Biochemist: The target is a Nudix hydrolase domain-containing protein from Chloroflexota.

Target sequence: MGAAQQGFDPSRWMIIPRTVIFLTNGGDLLLMKRAANRRVFPNRYNGLGGHVERNETVEAAALREVREECGIPPEQIRDFRLRAISHIASSATGGIMVFVFTGEALTREVQATSEGELHWIPLPMVYGLPLVGDLPHLLPRLFGQSARRDLIYLHVGYDAHDQMVITFGDGQTD

Starting minibinder: MSEEEYEEAYKYFKKYYKKEVDKIIKLFGKKQAKKVALYLEEQGLSDEEFDERVKLMSERIEELLK

Predicted starting complex, target first:
């Protein structure tokens, strides 16, 4: 079967694949504080991550972004795992699919980048930070006392007032 | 930060933010409450910034109980 027979149809709902990675060490979470001079969300905190490129798997992209953005190689990460898939309906014709990974770093040594500052932050204090996007809603499900290891599915939509509306797939069952 | 400074930061946090500290302990454990106190002290925040961060944290972790 050739590539053309895979049924690519650009008139359908299209997504840009992206990764986000949350590394822990001793109860701290590694976050990047976006640079003050960024046009979008300056001084806000996010995990590591970036776009999935044409010639890599989603997991390979996540590990590549970790190495590029903080210098930690895959062999110094334990329990690296896909924990959530966030579907962000960001426009009328397309959106973003975010593959969210967690892992335990065996080192706290990190390398600064031009994208922002890296900070190891105690997990409870993470909730007191100016966080990007859906993170205030997602992080409790990843790291809370009752957090489960099951894959989390969420949809991020926007209402008529451009306010984020988050729906979790696992919360619908009794 | 010296051990003495660490303990003073935690004592301050417990004294002035007891409800918040108790919430952190319930959800994350005492070790994490001490780490939060240390983190906040190391940030060199103004009193207003300190209060703002702690209150936001408290509001957000309260949602974990719902």
């Amino acid at each position: 079967m050739g590539a053309a027979q895979q049924g690519f149809d650009p008139s359908r709902w299209m997504i840009i694949p992206r990764t986000v990675i949350f590394l822990t060490n001793g109860g701290d979470l590694l976050l990047m504080k976006r640079a003050a001079n960024r046009r979008v969300f300056p001084n806000r905190y996010n995990g590591l991550g970036g776009h999935v490129e044409r010639n890599e798997t989603v997991e390979a992209a996540a590990l590549r972004e970790v190495r590029e953005e903080c210098g930690i190689p895959p062999e110094q990460i334990r329990d690296f795992r896909l924990r959530a898939i966030s579907h962000i309906a960001s426009s009328a014709t397309g959106g973003i699919m975010v593959f969210v990974f967690t892992g335990e770093a065996l080192t706290r040594e990190v390398q600064a980048t031009s994208e922002g500052e890296l900070h190891w932050i105690p997990l409870p204090m993470v909730y007191g930070l100016p966080l990007v996007g859906d993170l205030p809603h997602l992080l409790p499900r990843l790291f809370g006392q009752s957090a489960r290891r099951d894959l989390i599915y969420l949809h991020v939509g926007y209402d008529a007032h451009d306010q984020m509306v988050i729906t979790f797939g696992d919360g619908q069952t009794d | 930060m010296s051990e003495e400074e660490y303990e003073e930061a935690y004592k301050y946090f417990k004294k002035y933010y007891k409800k918040e500290v108790d919430k952190i302990i319930k959800l994350f454990g005492k070790k994490q409450a001490k780490k939060v106190a240390l983190y906040l002290e190391e940030q060199g925040l103004s009193d207003e910034e300190f209060d703002e961060r702690v209150k936001l944290m408290s509001e957000r972790i309260e949602e974990l109980l719902k």

Structural biologist: Every structure and binding outcome here is a computational prediction, not a measurement.

Biochemist: Would R53Y+M57L+R60P hurt how this binder sticks to the target?

Structural biologist: Yes, it's predicted to hurt badly. In the parent, our best design so far, all three sit on helix 4. Arg53 grazes the target, Met57 rests on target Pro124 and Met125, and Arg60 hydrogen-bonds to the backbone of target Tyr127 and Leu129. The variant has no reliable pose. Proline can't make those bonds and disrupts helices, so it's my suspect, though it isn't isolated.

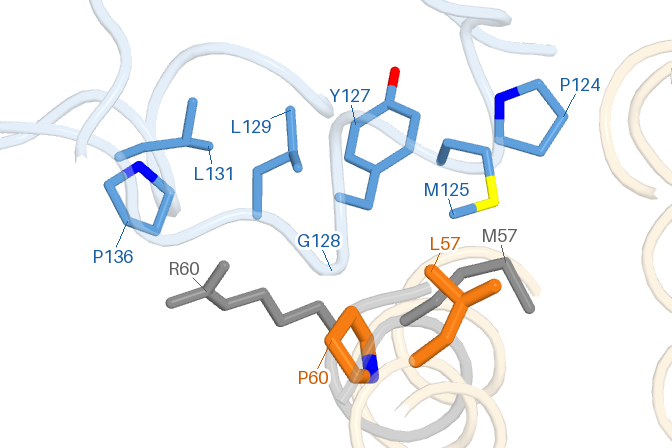
R60P and M57L near target Pro124, Met125, Tyr127 and Leu129, with old side chains gray, new ones orange and target residues blue. Throughout, dashed lines are the polar contacts of just the one model drawn; the text follows the consensus of the predictions, so the two can differ.

Biochemist: How does F28L look for binding?

Structural biologist: Very poor; predicted binding deteriorates sharply. Phe28, on binder helix 2, lies against target Leu123, Pro124 and Tyr127, and with leucine the binder has no convincing placement. Being hydrophobic apparently isn't enough; this patch may need a broad, flat ring.

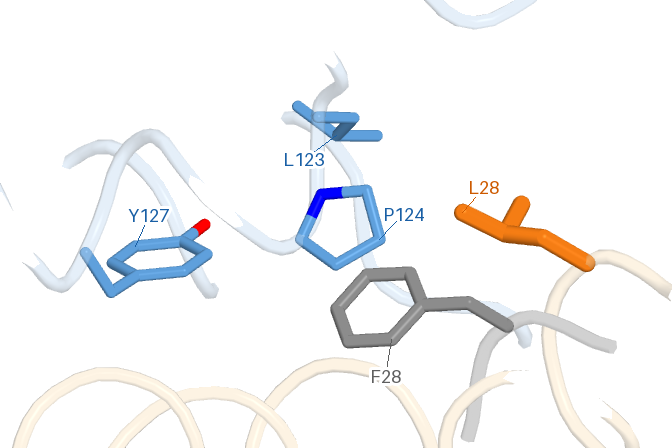
F28L beside target Leu123, Pro124 and Tyr127.

Biochemist: Give me a call on Q32R: keep, cut, or indifferent?

Structural biologist: Cut; modelled binding is far worse. Gln32, on binder helix 3, hydrogen-bonds to the backbone of target Gly27 and touches Pro124. Arginine leaves the pose uncertain. Its charge might seem to suit the target's nearby Asp28, but perhaps it's too long for the space.

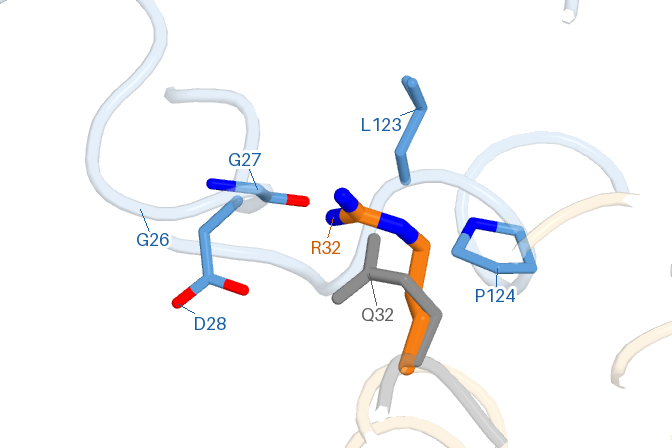
Q32R, laid onto the parent's pose, near target Gly27, Asp28 and Pro124.

Biochemist: Does F28M+K35L favour or disfavour binding?

Structural biologist: It's predicted to disfavour it strongly, with no trustworthy pose. The binder loses the Phe28 ring again. It also loses Lys35, which reaches from helix 3 to form a salt bridge with target Asp28 and a hydrogen bond to the Gly26 backbone. Leucine can do neither, so either mutation could be responsible.

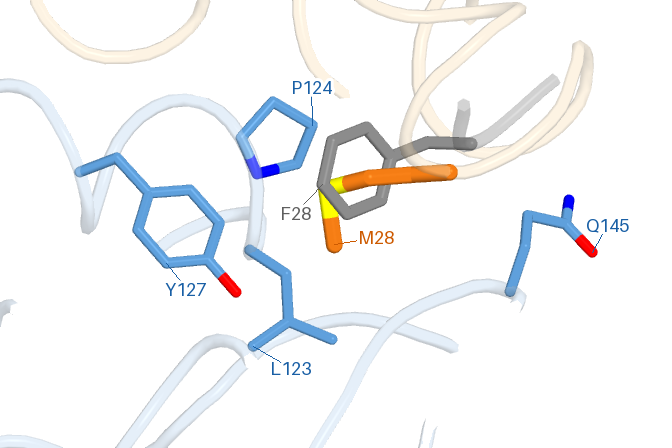
F28M beside target Leu123, Pro124 and Tyr127.

Biochemist: Would Q32K+V36F+L64I hurt?

Structural biologist: Yes, it's expected to hurt a great deal, and the binder's position becomes unclear. Lysine puts another long cation at 32. Phenylalanine may crowd target Pro124 and Met125, where the binder's small Val36 fits. Isoleucine reshapes the helix 4 side chain touching target Pro140. I can't separate their effects.

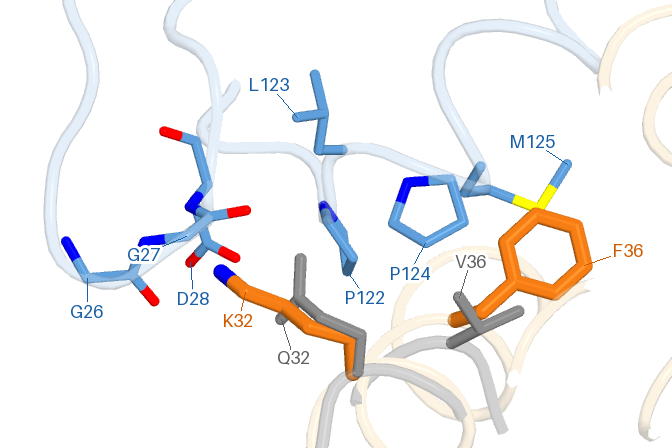
Q32K and V36F, laid onto the parent's pose, near target Gly27, Pro124 and Met125.

Biochemist: How does L64K look?

Structural biologist: Poor; computed binding deteriorates. The binder's Leu64 makes a nonpolar contact with target Pro140, and lysine yields no dependable pose. I infer that it gives up that fit without finding a compensating partner.

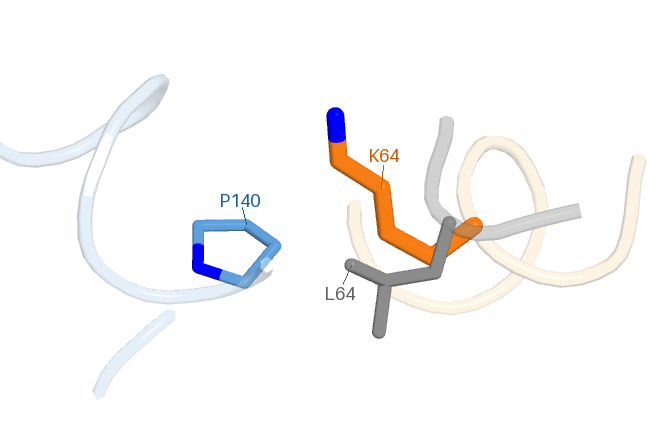
L64K beside target Pro140.

Biochemist: Keep, cut, or indifferent on Q32A+Y39W+L56N?

Structural biologist: Indifferent; predicted binding is flat, so the parent stays. Ala32 still touches target Pro124 but can't bond to Gly27. On helix 3, Trp39 covers target Ile121, Pro122 and Met125, as tyrosine does. On helix 4, Asn56 only brushes target Gly128, which leucine sits against. Elsewhere, the binder's Arg60 loses its bond to Leu129, while its Lys26 gains a backbone bond with target Gln145. Gains and losses may cancel.

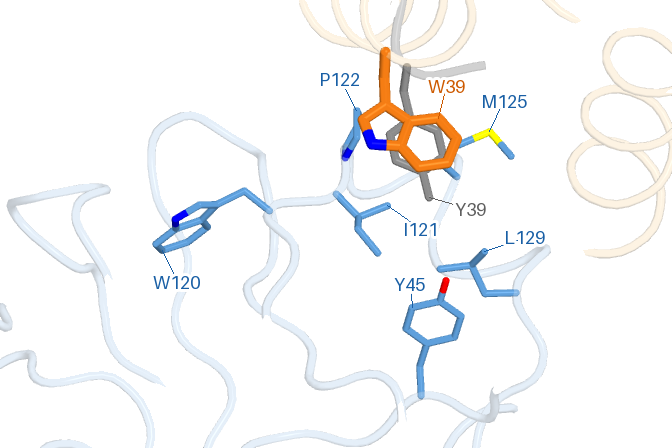
Y39W over target Ile121, Pro122 and Met125.

Biochemist: Comment on whether K35E favours or disfavours binding.

Structural biologist: It disfavours binding in the prediction. Glu35 keeps the contact with target Pro122 but loses both the Asp28 salt bridge and the Gly26 hydrogen bond. An acid is a poor partner for either, and a new backbone bond between binder Leu27 and target Gln145 apparently doesn't compensate.

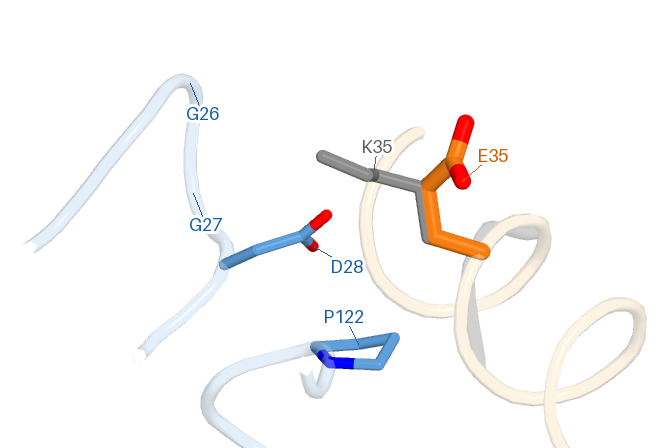
K35E near target Gly26, Asp28 and Pro122.

Biochemist: Would K26S+K35R+L64R hurt?

Structural biologist: No, likely no real effect, and the parent stands. Ser26 makes a backbone bond with target Gln145, which lysine only skims. Arg35 preserves the Asp28 salt bridge but drops the Gly26 bond and approaches the target's like-charged Arg108. Arg64 leaves target Pro140 for Tyr127 and Pro136, bonding to the Tyr127 backbone, while binder Arg60 loses both its backbone bonds. It looks like an even trade.

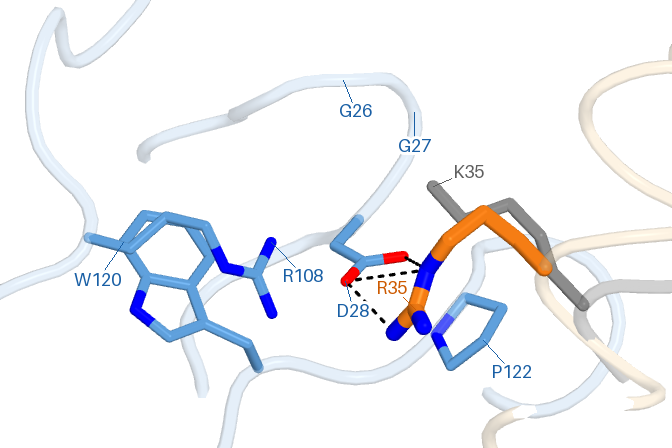
K35R near target Asp28, Arg108 and Pro122.

Biochemist: How does L27M+M57Q look for binding?

Structural biologist: Poor; modelled binding weakens and no clear pose emerges. The binder's Leu27 hardly reaches target Gln145, whereas its Met57 lies on Pro124 and Met125. Polar glutamine on that greasy surface is the likelier cause, though that's an inference from a paired change.

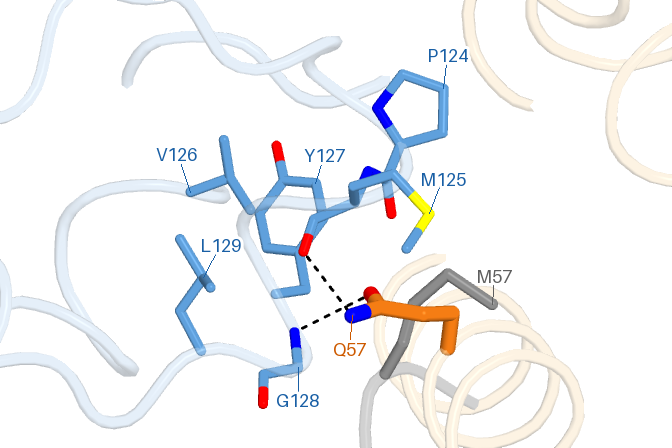
M57Q near target Pro124 and Met125.

Biochemist: Your call on Y39H+L56Q?

Structural biologist: Cut; binding is predicted to be much worse, without a credible pose. Histidine offers target Ile121, Pro122 and Met125 a smaller, more polar ring, and glutamine replaces the leucine against target Gly128. Since an earlier variant tolerates a polar residue at 56, I lean towards blaming histidine.

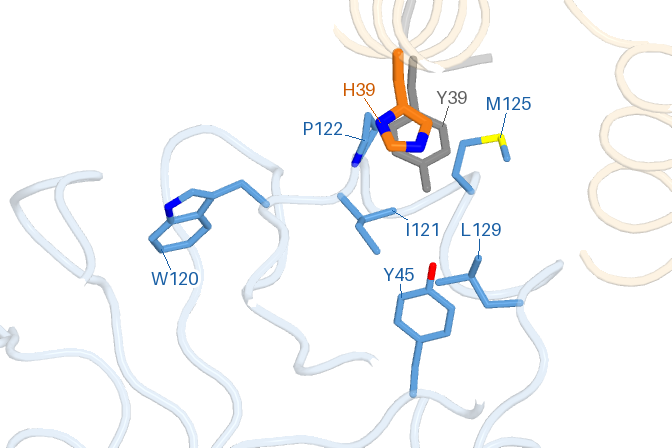
Y39H over target Ile121, Pro122 and Met125.

Biochemist: Does I24Q+K35W favour or disfavour binding?

Structural biologist: It heavily disfavours predicted binding, leaving the placement unresolved. Ile24, on binder helix 2, gives target Pro124 a hydrophobic partner, and glutamine makes that polar. Tryptophan at 35 adds bulk and can't form the salt bridge to target Asp28. Both are plausible costs.

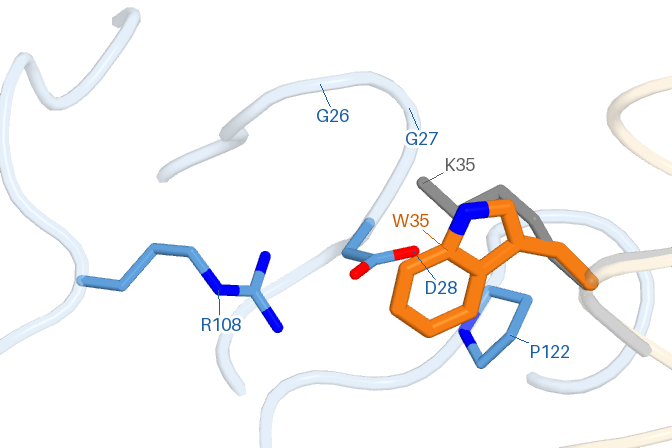
K35W, laid onto the parent's pose, near target Gly26, Asp28 and Pro122.

Biochemist: Would Y39W alone hurt?

Structural biologist: No, it should help, actually, and this variant becomes the parent. Tryptophan keeps tyrosine's contacts with target Ile121, Pro122 and Met125 and also reaches Leu129. The larger ring presumably buries more of this hydrophobic patch. That suggests Q32A, L56N or both mask its benefit in the earlier combination.

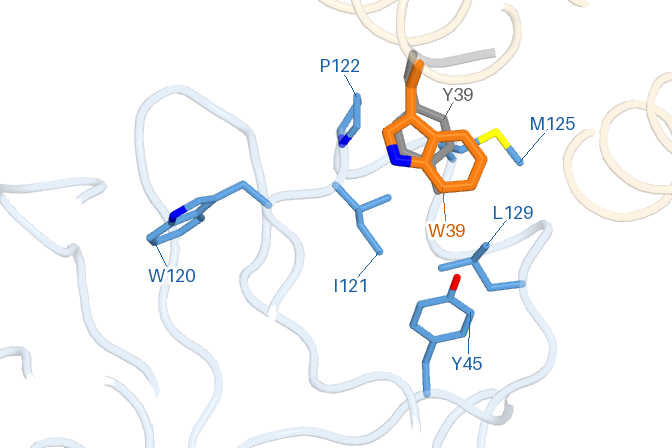
Y39W over target Ile121, Pro122, Met125 and Leu129.

Biochemist: How does Q32E+E41K+I61L look?

Structural biologist: Promising: predicted binding improves, and all three join Trp39 in the parent. Glu32 still touches target Pro124, but loses the Gly27 bond and sits near the like-charged Asp28. Lys41, on helix 3, has no lasting target contact, just like the glutamate it replaces. Leu61, on helix 4, meets target Tyr127 as isoleucine does, and binder Met57 now also touches Gly128. These contacts don't really explain the gain, and no single mutation can take the credit.

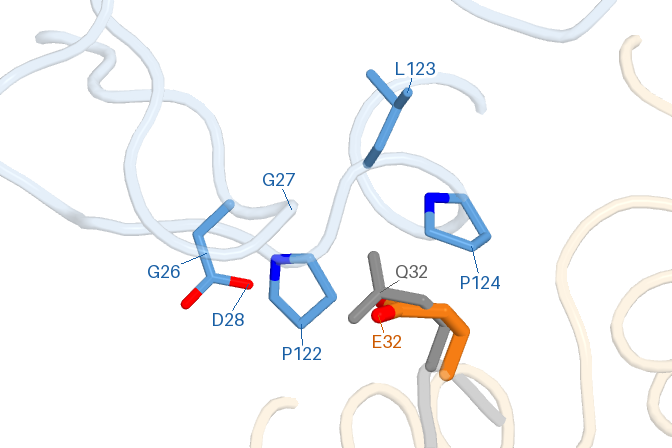
Q32E near target Gly27, Asp28 and Pro124.

Biochemist: Keep, cut, or indifferent on F28V+E32R?

Structural biologist: Cut; computed binding falls steeply and the pose is doubtful. Valine removes the ring from target Leu123 and Pro124, and arginine replaces the glutamate beside Pro124. Both echo single mutations that are costly in the starting design, so either might suffice.

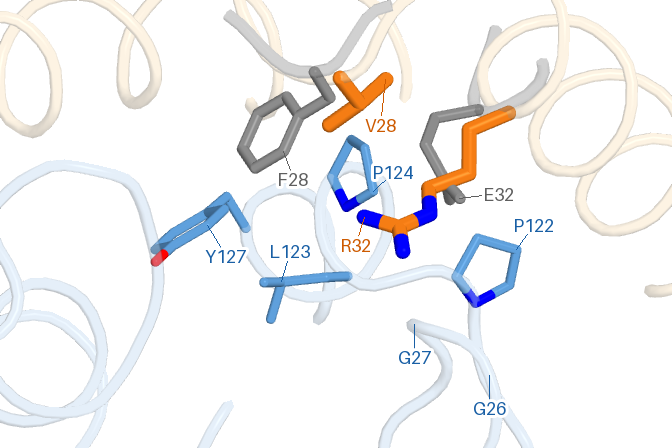
E32R and F28V, laid onto the parent's pose, near target Gly27, Leu123 and Pro124.

Biochemist: Comment on E32H+K35E+M57F.

Structural biologist: It's predicted to disfavour binding severely, with no well-defined pose. Glu35 forfeits the salt bridge to target Asp28, already a liability alone. His32 puts a ring beside target Pro124, and Phe57 puts a rigid one where flexible methionine fits against Pro124, Met125 and Gly128. Crowding may add to the damage.

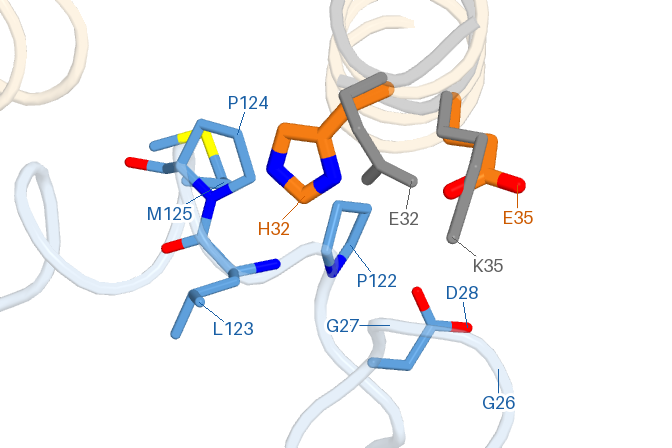
E32H and K35E, laid onto the parent's pose, near target Gly26, Asp28 and Pro124.

Biochemist: Would L61Y hurt?

Structural biologist: Yes, it's predicted to hurt greatly. Tyr61 keeps leucine's contact with target Tyr127, and even touches Pro124 and hydrogen-bonds to its backbone. But binder Phe28 trades target Leu123 for Tyr127, and binder Arg53 loses Pro130. The big ring may push its neighbours out of place, costing more than the new bond is worth.

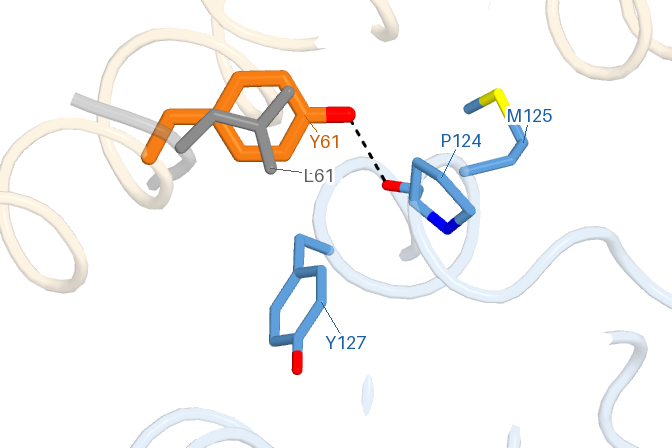
L61Y near target Pro124 and Tyr127.

Biochemist: How does F28Y look?

Structural biologist: Unremarkable, with predicted binding about unchanged, so it isn't adopted. Tyrosine rests on target Leu123 and Pro124 just as phenylalanine does, while binder Glu32 slips off Pro124. The ring seems to be what matters, and the hydroxyl finds no target partner.

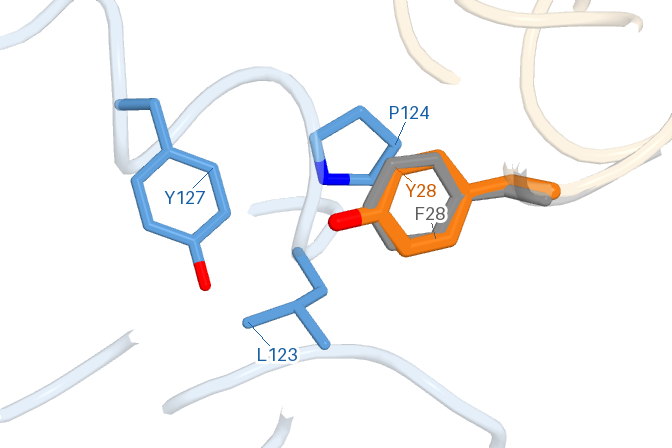
F28Y beside target Leu123 and Pro124.

Biochemist: Give me a call on F13L+F28Y.

Structural biologist: Keep both; modelled binding improves. Tyr28 again lies on target Leu123 and Pro124, while binder Glu32 loses Pro124 and binder Arg53 loses Met125. Position 13, on helix 1, has no persistent target contact with either side chain. Since F28Y alone is neutral, F13L seems to make the difference, by itself or together with Tyr28. It might adjust the binder's own packing, but the contacts don't show how.

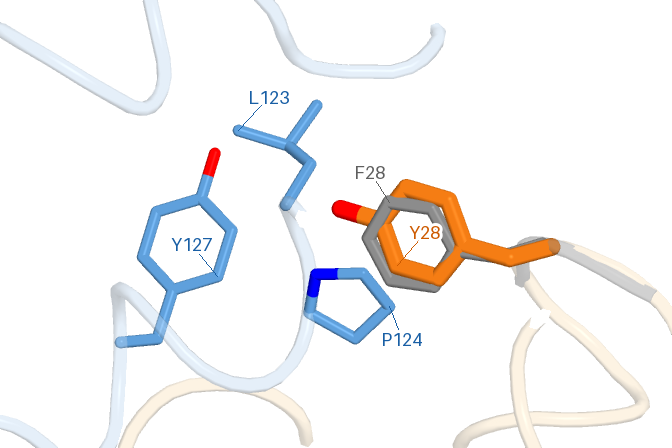
F28Y, from the F13L+F28Y variant, beside target Leu123 and Pro124.

Biochemist: Which design is best overall?

Structural biologist: That one, carrying F13L+F28Y+Q32E+Y39W+E41K+I61L. It's predicted to bind far better than the starting design, with a confidently modelled interface.

Final sequence: MSEEEYEEAYKYLKKYYKKEVDKIIKLYGKKEAKKVALWLKEQGLSDEEFDERVKLMSERLEELLK

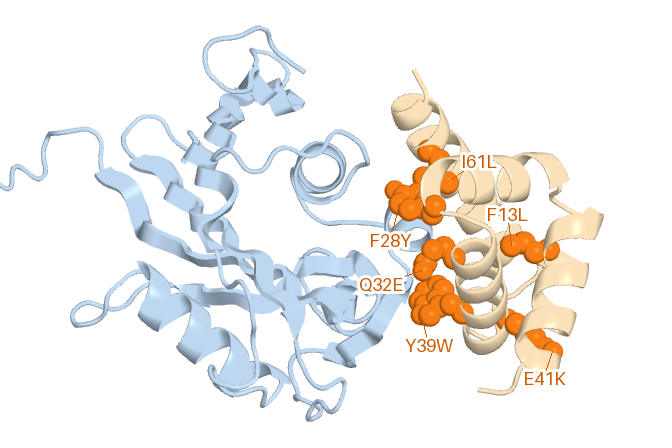
The whole final complex, with the target pale blue, the binder pale orange and side chains that differ from the start as orange spheres.

Biochemist: So what does this target want from a binder?

Structural biologist: The predictions favour close hydrophobic cover of the target's stretch from Ile121 to Leu129, especially Pro124 and Met125. On the binder, that means an aromatic ring at 28, either phenylalanine or tyrosine, and tryptophan at 39, the only gain traced to a lone mutation. Around them, the best design retains nonpolar Ile24, Val36, Leu40, Leu56 and Met57, with Leu61 and Leu64 against target Tyr127 and Pro140, though several of these are never varied alone.

Polar contacts flank that patch. The predictions favour a positive side chain at binder position 35 for target Asp28, and the best design keeps Arg60 bonded to the backbone of target Tyr127 and Leu129.

They argue against leucine at 28, arginine at 32, an acid at 35, tyrosine at 61 and lysine at 64. With less certainty, because these come in combinations, they also discourage proline in helix 4, histidine at 39 and polar replacements at 24 or 57.